The target is a GLPGLI family protein from Bacteroidales.

Target sequence: MQRDTVRRMATETDSMILRIGASASQFFSRHTFYYDSLWNDPDGRATAEALTLETFRTRDHSKEPRVGTTYDYLYKNYPAGRVTTTNEQFHVACRYDEATPSISWVMADSIRTILGHPCRMATADFRGRHWTAWFATDIPVSDGPWKLGGLPGLILEAYDRGDDYRYTAVRIVESGLDPVTFYCFDGKPFFDTDRRTFLRSQRAFLSGQGNVYDIELIRAIVQSGRRKTYMQREAHRLLFDPLERDY

Starting nanobody (VHH), numbered sequentially along the chain: EVQLQASGGGFVQPGGSLRLSCAASGYTISYFDMGWFRQAPGKEREFVSAIDNGVGGYTYYADSVKGRFTISRDNSKNTVYLQMNSLRAEDTATYYCAPAMGRFYLRSVESYDYWGQGTQVTVSS

The predicted pose of the binder on its target:
Amino acid sequence: MQRDTVRRMATETDSMILRIGASASQFFSRHTFYYDSLWNDPDGRATAEALTLETFRTRDHSKEPRVGTTYDYLYKNYPAGRVTTTNEQFHVACRYDEATPSISWVMADSIRTILGHPCRMATADFRGRHWTAWFATDIPVSDGPWKLGGLPGLILEAYDRGDDYRYTAVRIVESGLDPVTFYCFDGKPFFDTDRRTFLRSQRAFLSGQGNVYDIELIRAIVQSGRRKTYMQREAHRLLFDPLERDY
Amino acid sequence: EVQLQASGGGFVQPGGSLRLSCAASGYTISYFDMGWFRQAPGKEREFVSAIDNGVGGYTYYADSVKGRFTISRDNSKNTVYLQMNSLRAEDTATYYCAPAMGRFYLRSVESYDYWGQGTQVTVSS
Repeated sequence: MQRDTVRRMATETDSMILRIGASASQFFSRHTFYYDSLWNDPDGRATAEALTLETFRTRDHSKEPRVGTTYDYLYKNYPAGRVTTTNEQFHVACRYDEATPSISWVMADSIRTILGHPCRMATADFRGRHWTAWFATDIPVSDGPWKLGGLPGLILEAYDRGDDYRYTAVRIVESGLDPVTFYCFDGKPFFDTDRRTFLRSQRAFLSGQGNVYDIELIRAIVQSGRRKTYMQREAHRLLFDPLERDY
Repeated sequence: EVQLQASGGGFVQPGGSLRLSCAASGYTISYFDMGWFRQAPGKEREFVSAIDNGVGGYTYYADSVKGRFTISRDNSKNTVYLQMNSLRAEDTATYYCAPAMGRFYLRSVESYDYWGQGTQVTVSS
């Protein structure tokens, strides 16, 4: 089962894919997947370079390959009982896993139809945000966008109280699907880390502090100042109220 | 402490060969694409060659060195190599290695953030 999902964050909209297999599921940006596929293949890299040079000549950035709203690839119940996240932001392919979150949902009586399915409302505090989720009572799949799940049905819509993040299912496809696939672009090695370390490093980079991953070369580059202005500009462009706040 | 030490330069006659080495310490090169650049006195640093960090080990060369130079990496020794054959006077320069940051244009000096000490290559009859 694949759920095509629109993710809205404060300044951007993205096209997300939730792919549900027999034992595991995956959640990622369609745009980030295209970006990673292109840049991690020699023919694709040559194409991306040519498009980038053309944008300088024409001043038309509409064809430039761009990452989506996140670099994250989530793999739920992979391995069993765990959620694995990969992220290639900031020049290193990072990987971490965590125990499947136990989200304490409070059920409500509210009913709503989404994509022709009767959905029930539930709320929870999770990772520093107050979430509202609408799950399809007729789809007995305990899954959802991002790290949300653990309801007795498929989450078709979820948003936080401030409406800073919103996930809306726009299509459900049940046949002719690709299998759940762990993506490893060009077989590149992952730097293994943990959730808290990764999120703190990401926050430091995005806030322009320059102290990023626990990787000696990245620390040395930031401390040397050789790319300080570029990294500060990229950090400001990407900086926003982060999805997870409990780190 | 992060260090990049290029070595293997020297004096060579036209048509000769040299093998440059770039030993990295203080970080693991397997996580990064790596490149060689060169700079003659009074000139800007120019792209020579690059090798990515994927299992395919894809390589990139400036047109001026294609067919004569071969880049390689040995992750177990944390070292990148540049085999230079059929050397010409115009290859005379200080050669530098550097890690590339990210998936940007590998032929551009702006994709490389940290430069080690170079090694001098002089091709003269």

All structures and changes in binding described here were computed, not measured.

## Mutant 1

The CDR3 swaps M101Q/R103N/Y105R scored below the starting nanobody, which remained the current lead. They made the loop more polar and moved a positive charge along it. Neither design could be placed reliably on the target, so contacts cannot explain the difference.

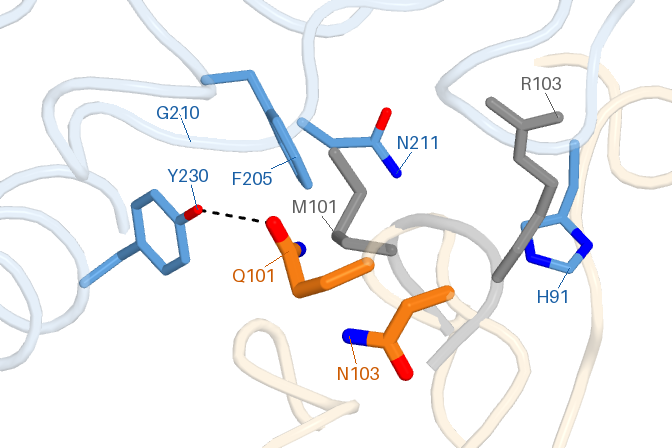
R103N/M101Q near target H91, F205 and Y230, with the old binder laid onto the new pose, old side chains gray, new ones orange and target residues blue. The close-ups each come from a single predicted structure, whose polar contacts are dashed; some don't hold up in repeat predictions, and the text doesn't count them.

## Mutant 2

Y31F/F32Y/N53Y also scored below the start and was dropped. It shifted a hydroxyl between neighboring CDR1 rings and added an aromatic to CDR2, but the binding mode remained uncertain.

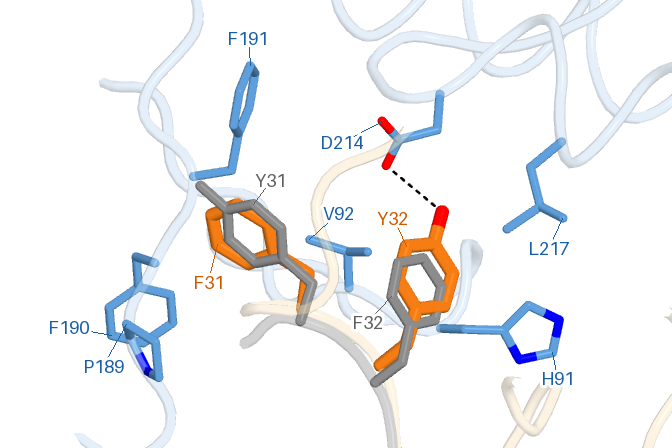
F32Y/Y31F beside target V92, P189, F190, F191 and L217.

## Mutant 3

With Y31F/G102D, the design again fell below the start. CDR1 lost a hydroxyl and a flexible CDR3 glycine became acidic, with no dependable pose to show which mattered.

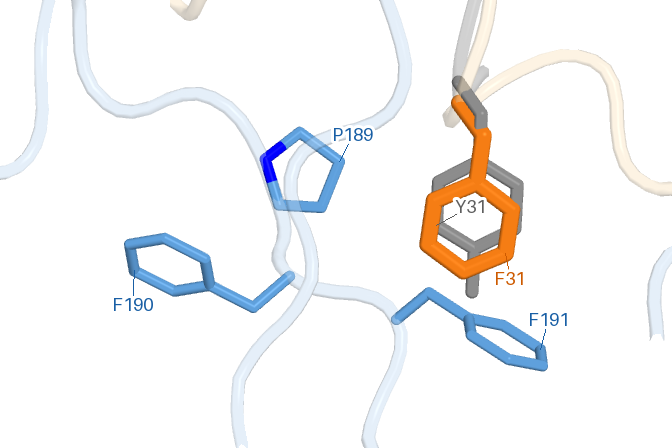
Y31F beside target P189, F190 and F191.

## Mutant 4

Y31N/F32Y/G56D scored below the start, which stayed the current lead. This mutant gave up a CDR1 ring and put a negative charge in CDR2. Its placement, too, was unresolved.

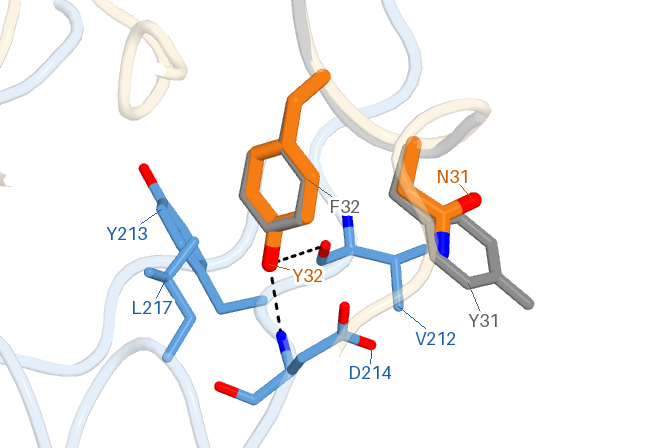
F32Y/Y31N near target V212, Y213, D214 and L217, with the old binder laid onto the new pose.

## Mutant 5

G56R/M101F scored above the start and became the current lead. A credible pose now emerged. In CDR2, the new R56 formed a salt bridge with target D186 and a hydrogen bond to the backbone of target N40. In CDR3, F101 settled against target H91, F205, I218, I221, R227 and M231.

A rigid ring plausibly suited this largely nonpolar patch better than flexible methionine, while arginine complemented an acidic loop residue. Since the swaps came together, their contributions cannot be separated.

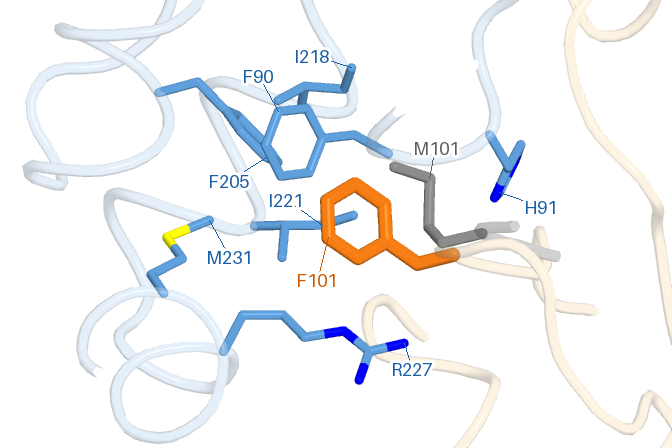
M101F among target H91, F205, I218, I221, R227 and M231.

## Mutant 6

The CDR3 swaps G102S/F104R/D113P lifted the design above the current lead, and all were kept. Binder G102 had made a backbone hydrogen bond to target H91, whereas S102 had no persistent partner. Binder F104 had rested on target Y230, but R104 lay against target Y35 and W39, its backbone hydrogen-bonded to target R45. Binder P113 kept the aspartate's packing on target I221 and exchanged a salt bridge with target R227 for a backbone hydrogen bond to target R226.

The backbone of binder R103 also bonded to target R45, although its charge came close to target K188. Binder D52 and Y58 let go of target R45, and binder R56 of target N40. The gain may reflect a reseated loop, with arginine well suited to lying along aromatic rings.

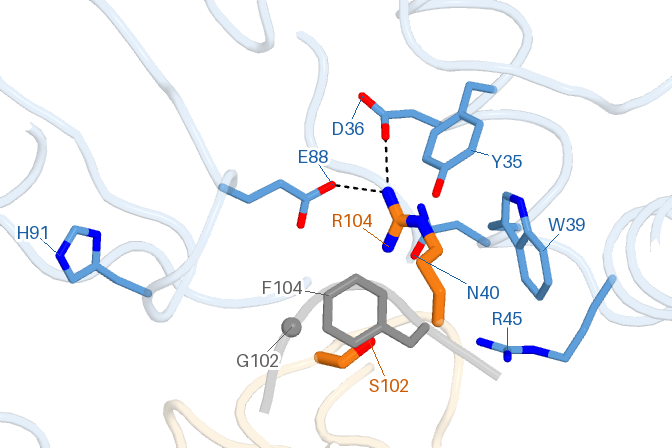
F104R/G102S with target Y35, W39, R45 and H91.

## Mutant 7

F32W/Y114W scored below the current lead and was set aside. In CDR1, W32 touched target V92 and L217 just as phenylalanine had. In CDR3, Y114 had packed against target L217 and A220, but W114 only grazed target I221 and S224, and neighboring P113 lost its hold on target I221.

Binder Y105 reached target T52 and binder R107 paired with target E49, yet these gains did not compensate. The loosened packing along the target helix suggests that tryptophan fitted poorly at binder position 114.

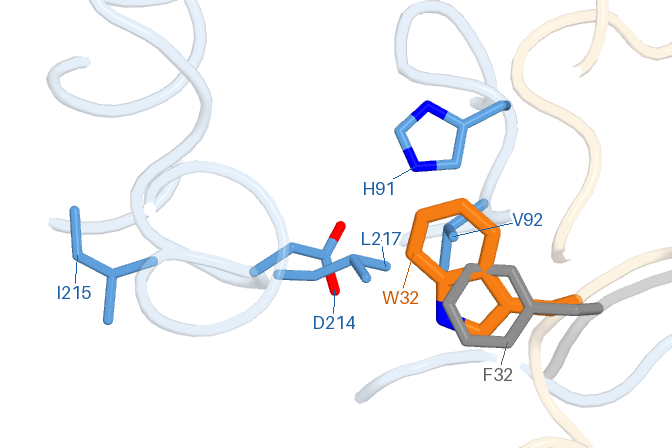
F32W beside target H91, V92, I215 and L217.

## Mutant 8

G54K/R56I/R104L landed far below the current lead and was discarded. The model could no longer settle on a pose. In the lead, CDR2 residue G54 had skimmed target D186 and K188, R56 had formed a salt bridge with target D186, and CDR3 residue R104 had lain against target Y35 and W39.

Isoleucine could not make that salt bridge, and lysine brought bulk and positive charge to a spot near target K188. Either change, or the loss of binder R104, could have been responsible.

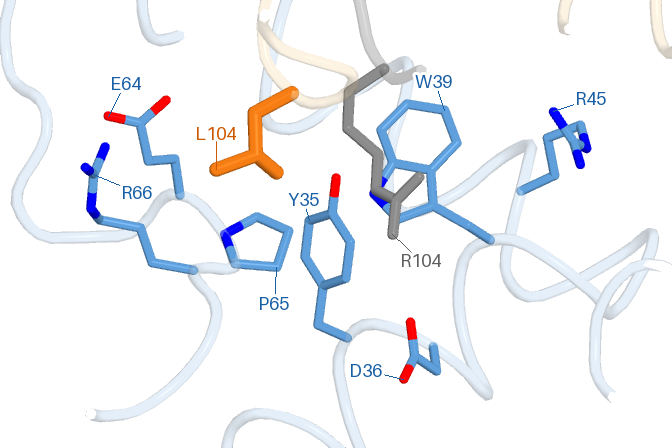
R104L with target Y35, W39, R45 and E64.

## Mutant 9

For F32M/V55A/Y105H, the result was below the current lead, which was retained. Binder M32 still touched target V92 but lost the ring's contact with target L217, and adjacent Y31 slipped off target V92. In CDR2, A55 preserved valine's main-chain hydrogen bond with target D186 and its packing on target G187. In CDR3, Y105 had lacked a stable partner, while H105 met target T52 and hydrogen-bonded to target E64.

Binder D33 and N53 gained polar bonds to target K188, and binder D52 to target R45, but binder R56 parted from target D186. That loss and the thinner CDR1 packing may have outweighed the additions.

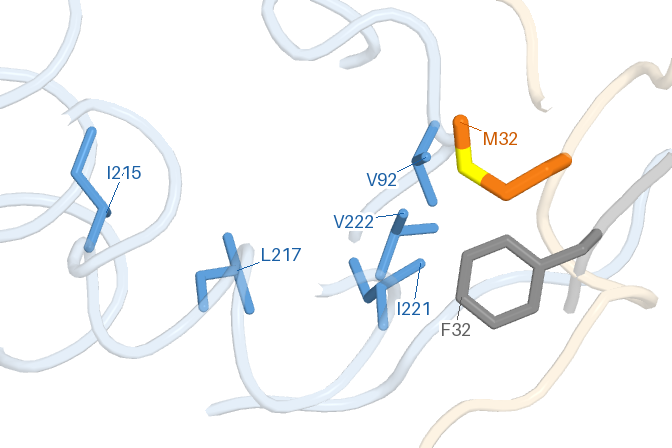
F32M with target V92, I215, L217 and I221.

## Mutant 10

Y31W/Y105F/P113L scored below the current lead and was not carried forward. Binder W31 covered the same nonpolar patch as tyrosine: target V92, P189, F190 and F191. Binder F105 found new packing on target E49 and T52. Binder L113 kept the backbone hydrogen bond to target R226 but leaned on target Y230 instead of I221.

Binder D33 and N53 also engaged target K188, and binder Y58 reached target D186. These contacts do not readily explain the decline, although losing proline's rigidity may have played a part.

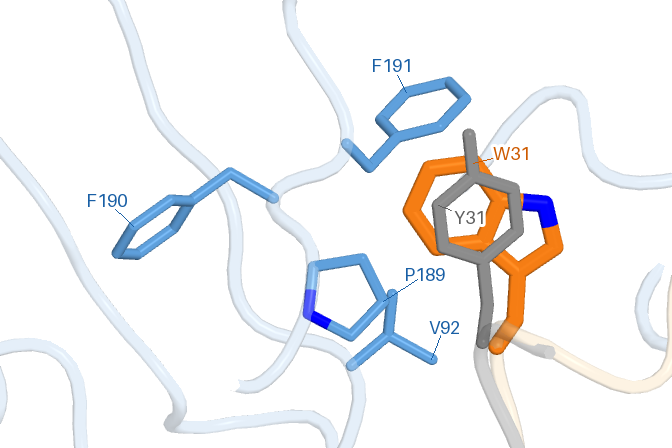
Y31W beside target V92, P189, F190 and F191.

## Mutant 11

F32W/D52Y/S108D scored far above the current lead and replaced it. In CDR2, D52 had sat near the like charge of target D186. Tyrosine removed that repulsion and hydrogen-bonded to target R45 and the backbone of target W39. In CDR3, S108 had made no lasting contact, whereas D108 formed a salt bridge with target R233. Binder W32 extended the packing on target V92 and L217 to include I218.

Nearby, the backbone of binder G54 bonded to target D186, and binder Y58 packed against that same residue. Binder R103 gained a hydrogen bond to target N40 while losing a salt bridge with target E88. Better charge matching is a plausible explanation, though no swap was isolated. F32W had also appeared in mutant 7, so its own value remains uncertain.

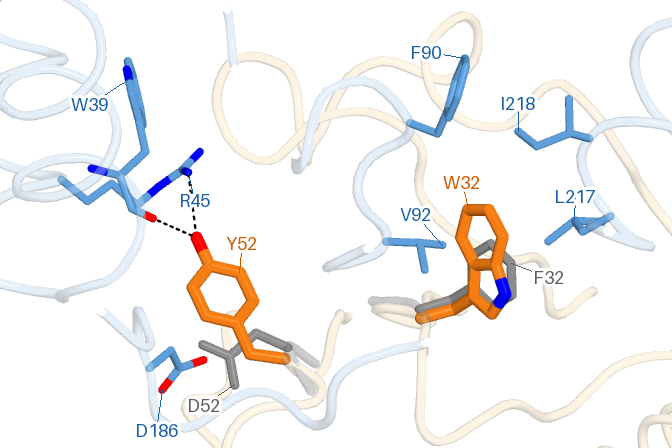
F32W/D52Y with target W39, R45, V92, D186, L217 and I218.

## Mutant 12

R104W/P113D fell far below the current lead and was rejected. No reliable pose remained. In the lead, binder R104 had combined packing on target W39 with a salt bridge to target E64, which tryptophan could not reproduce. Binder P113 had rested on target I221 and bonded through its backbone to target R226. Restoring aspartate there may have loosened CDR3, but the two effects cannot be told apart.

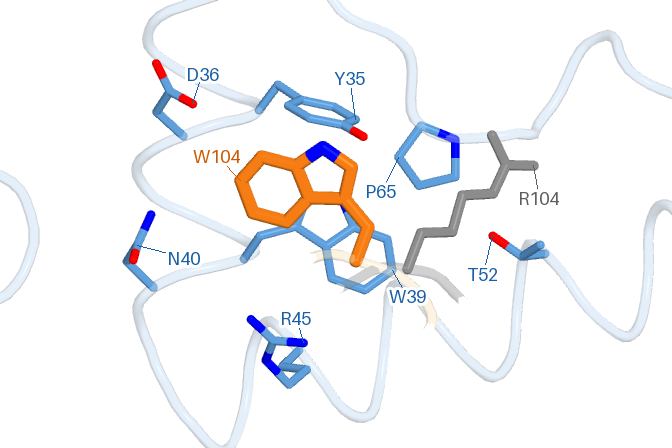
R104W with target Y35, W39, R45 and P65.

## Mutant 13

The CDR2 pair Y52F/G54M scored far below the current lead, which stood. The placement again became uncertain. Phenylalanine lacked the hydroxyl with which binder Y52 could bond to target R45 and the W39 backbone. Methionine added bulk where the backbone of binder G54 had bonded to target D186. As in mutant 8, replacing this glycine accompanied loss of the pose, suggesting little room there, though both mutants carried other swaps.

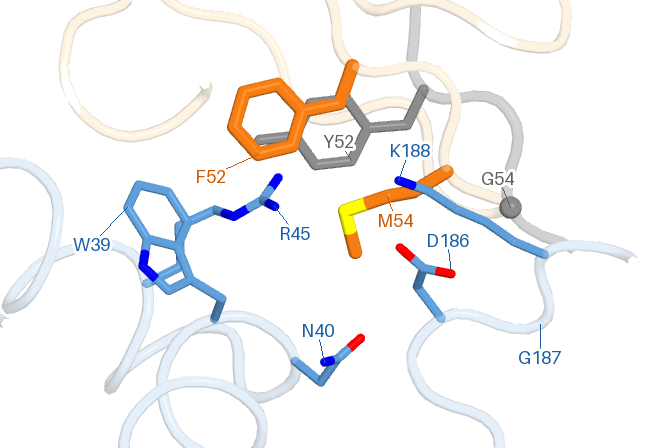
G54M/Y52F with target W39, R45, D186, G187 and K188.

## Mutant 14

G26K/Y52W/R104N came out far below the current lead and was dropped. In CDR1, K26 merely brushed target E216, as glycine had. Binder W52 packed against target N40, D41, P42 and D186 but lost tyrosine's hydrogen bonds. Binder N104 still touched target W39, without the salt bridge to target E64.

Binder R56 gained a salt bridge with target D41, while binder G54 and Y58 left target D186 and binder Y31 left target V92. Extra aromatic surface apparently could not replace the specific polar bonds.

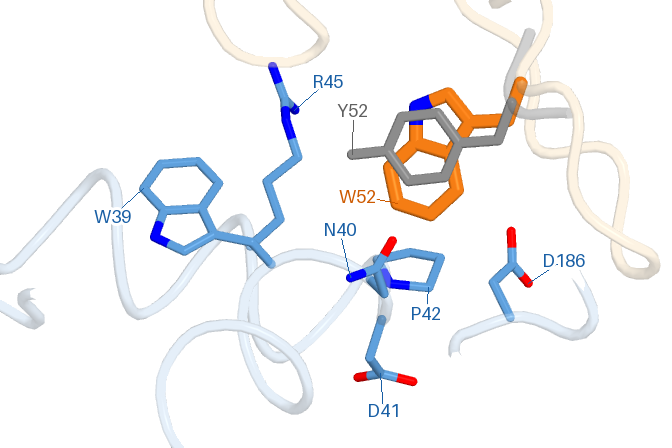
Y52W with target W39, N40, D41, P42, R45 and D186.

## The final design

Mutant 11 was the best overall, scoring far above the start with a confidently predicted interface. It carried F32W/D52Y/G56R/M101F/G102S/F104R/S108D/D113P.

Final sequence: EVQLQASGGGFVQPGGSLRLSCAASGYTISYWDMGWFRQAPGKEREFVSAIYNGVRGYTYYADSVKGRFTISRDNSKNTVYLQMNSLRAEDTATYYCAPAFSRRYLRDVESYPYWGQGTQVTVSS

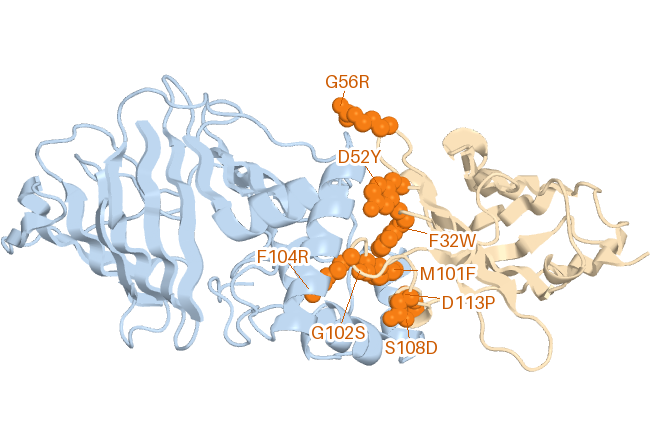
The final complex, with the target pale blue, the binder pale orange and side chains that differ from the start as orange spheres.

## What the target wants

The predictions favored aromatic side chains over the target's nonpolar surfaces. Binder Y31 covered target V92 and P189–F191. Binder W32, F101 and Y114 gathered around the target helix bearing L217, I218, A220 and I221, supported by binder V2, Y27, P99 and P113.

Around that core, the models favored matched polar groups: tyrosine at binder 52 for target W39 and R45, arginine at binder 104 for target W39 and E64, and aspartate at binder 108 for target R233. Binder R103 and E110 formed salt bridges with target D186 and R226, respectively. The backbone of binder G54 and V55 also held target D186, an approach that glycine probably made easier. Binder R56 and S102 were retained but had no steady contacts in the final model.

The predictions argued against enlarging binder G54, removing the hydroxyl at 52 or the positive charge at 104, replacing P113, putting methionine at 32 or tryptophan at 114, and placing an acid beside target D186. Every swap was tested in combination, so these preferences are inferences. Added contacts alone did not improve predicted binding, and several mutants that gained them still scored below the lead.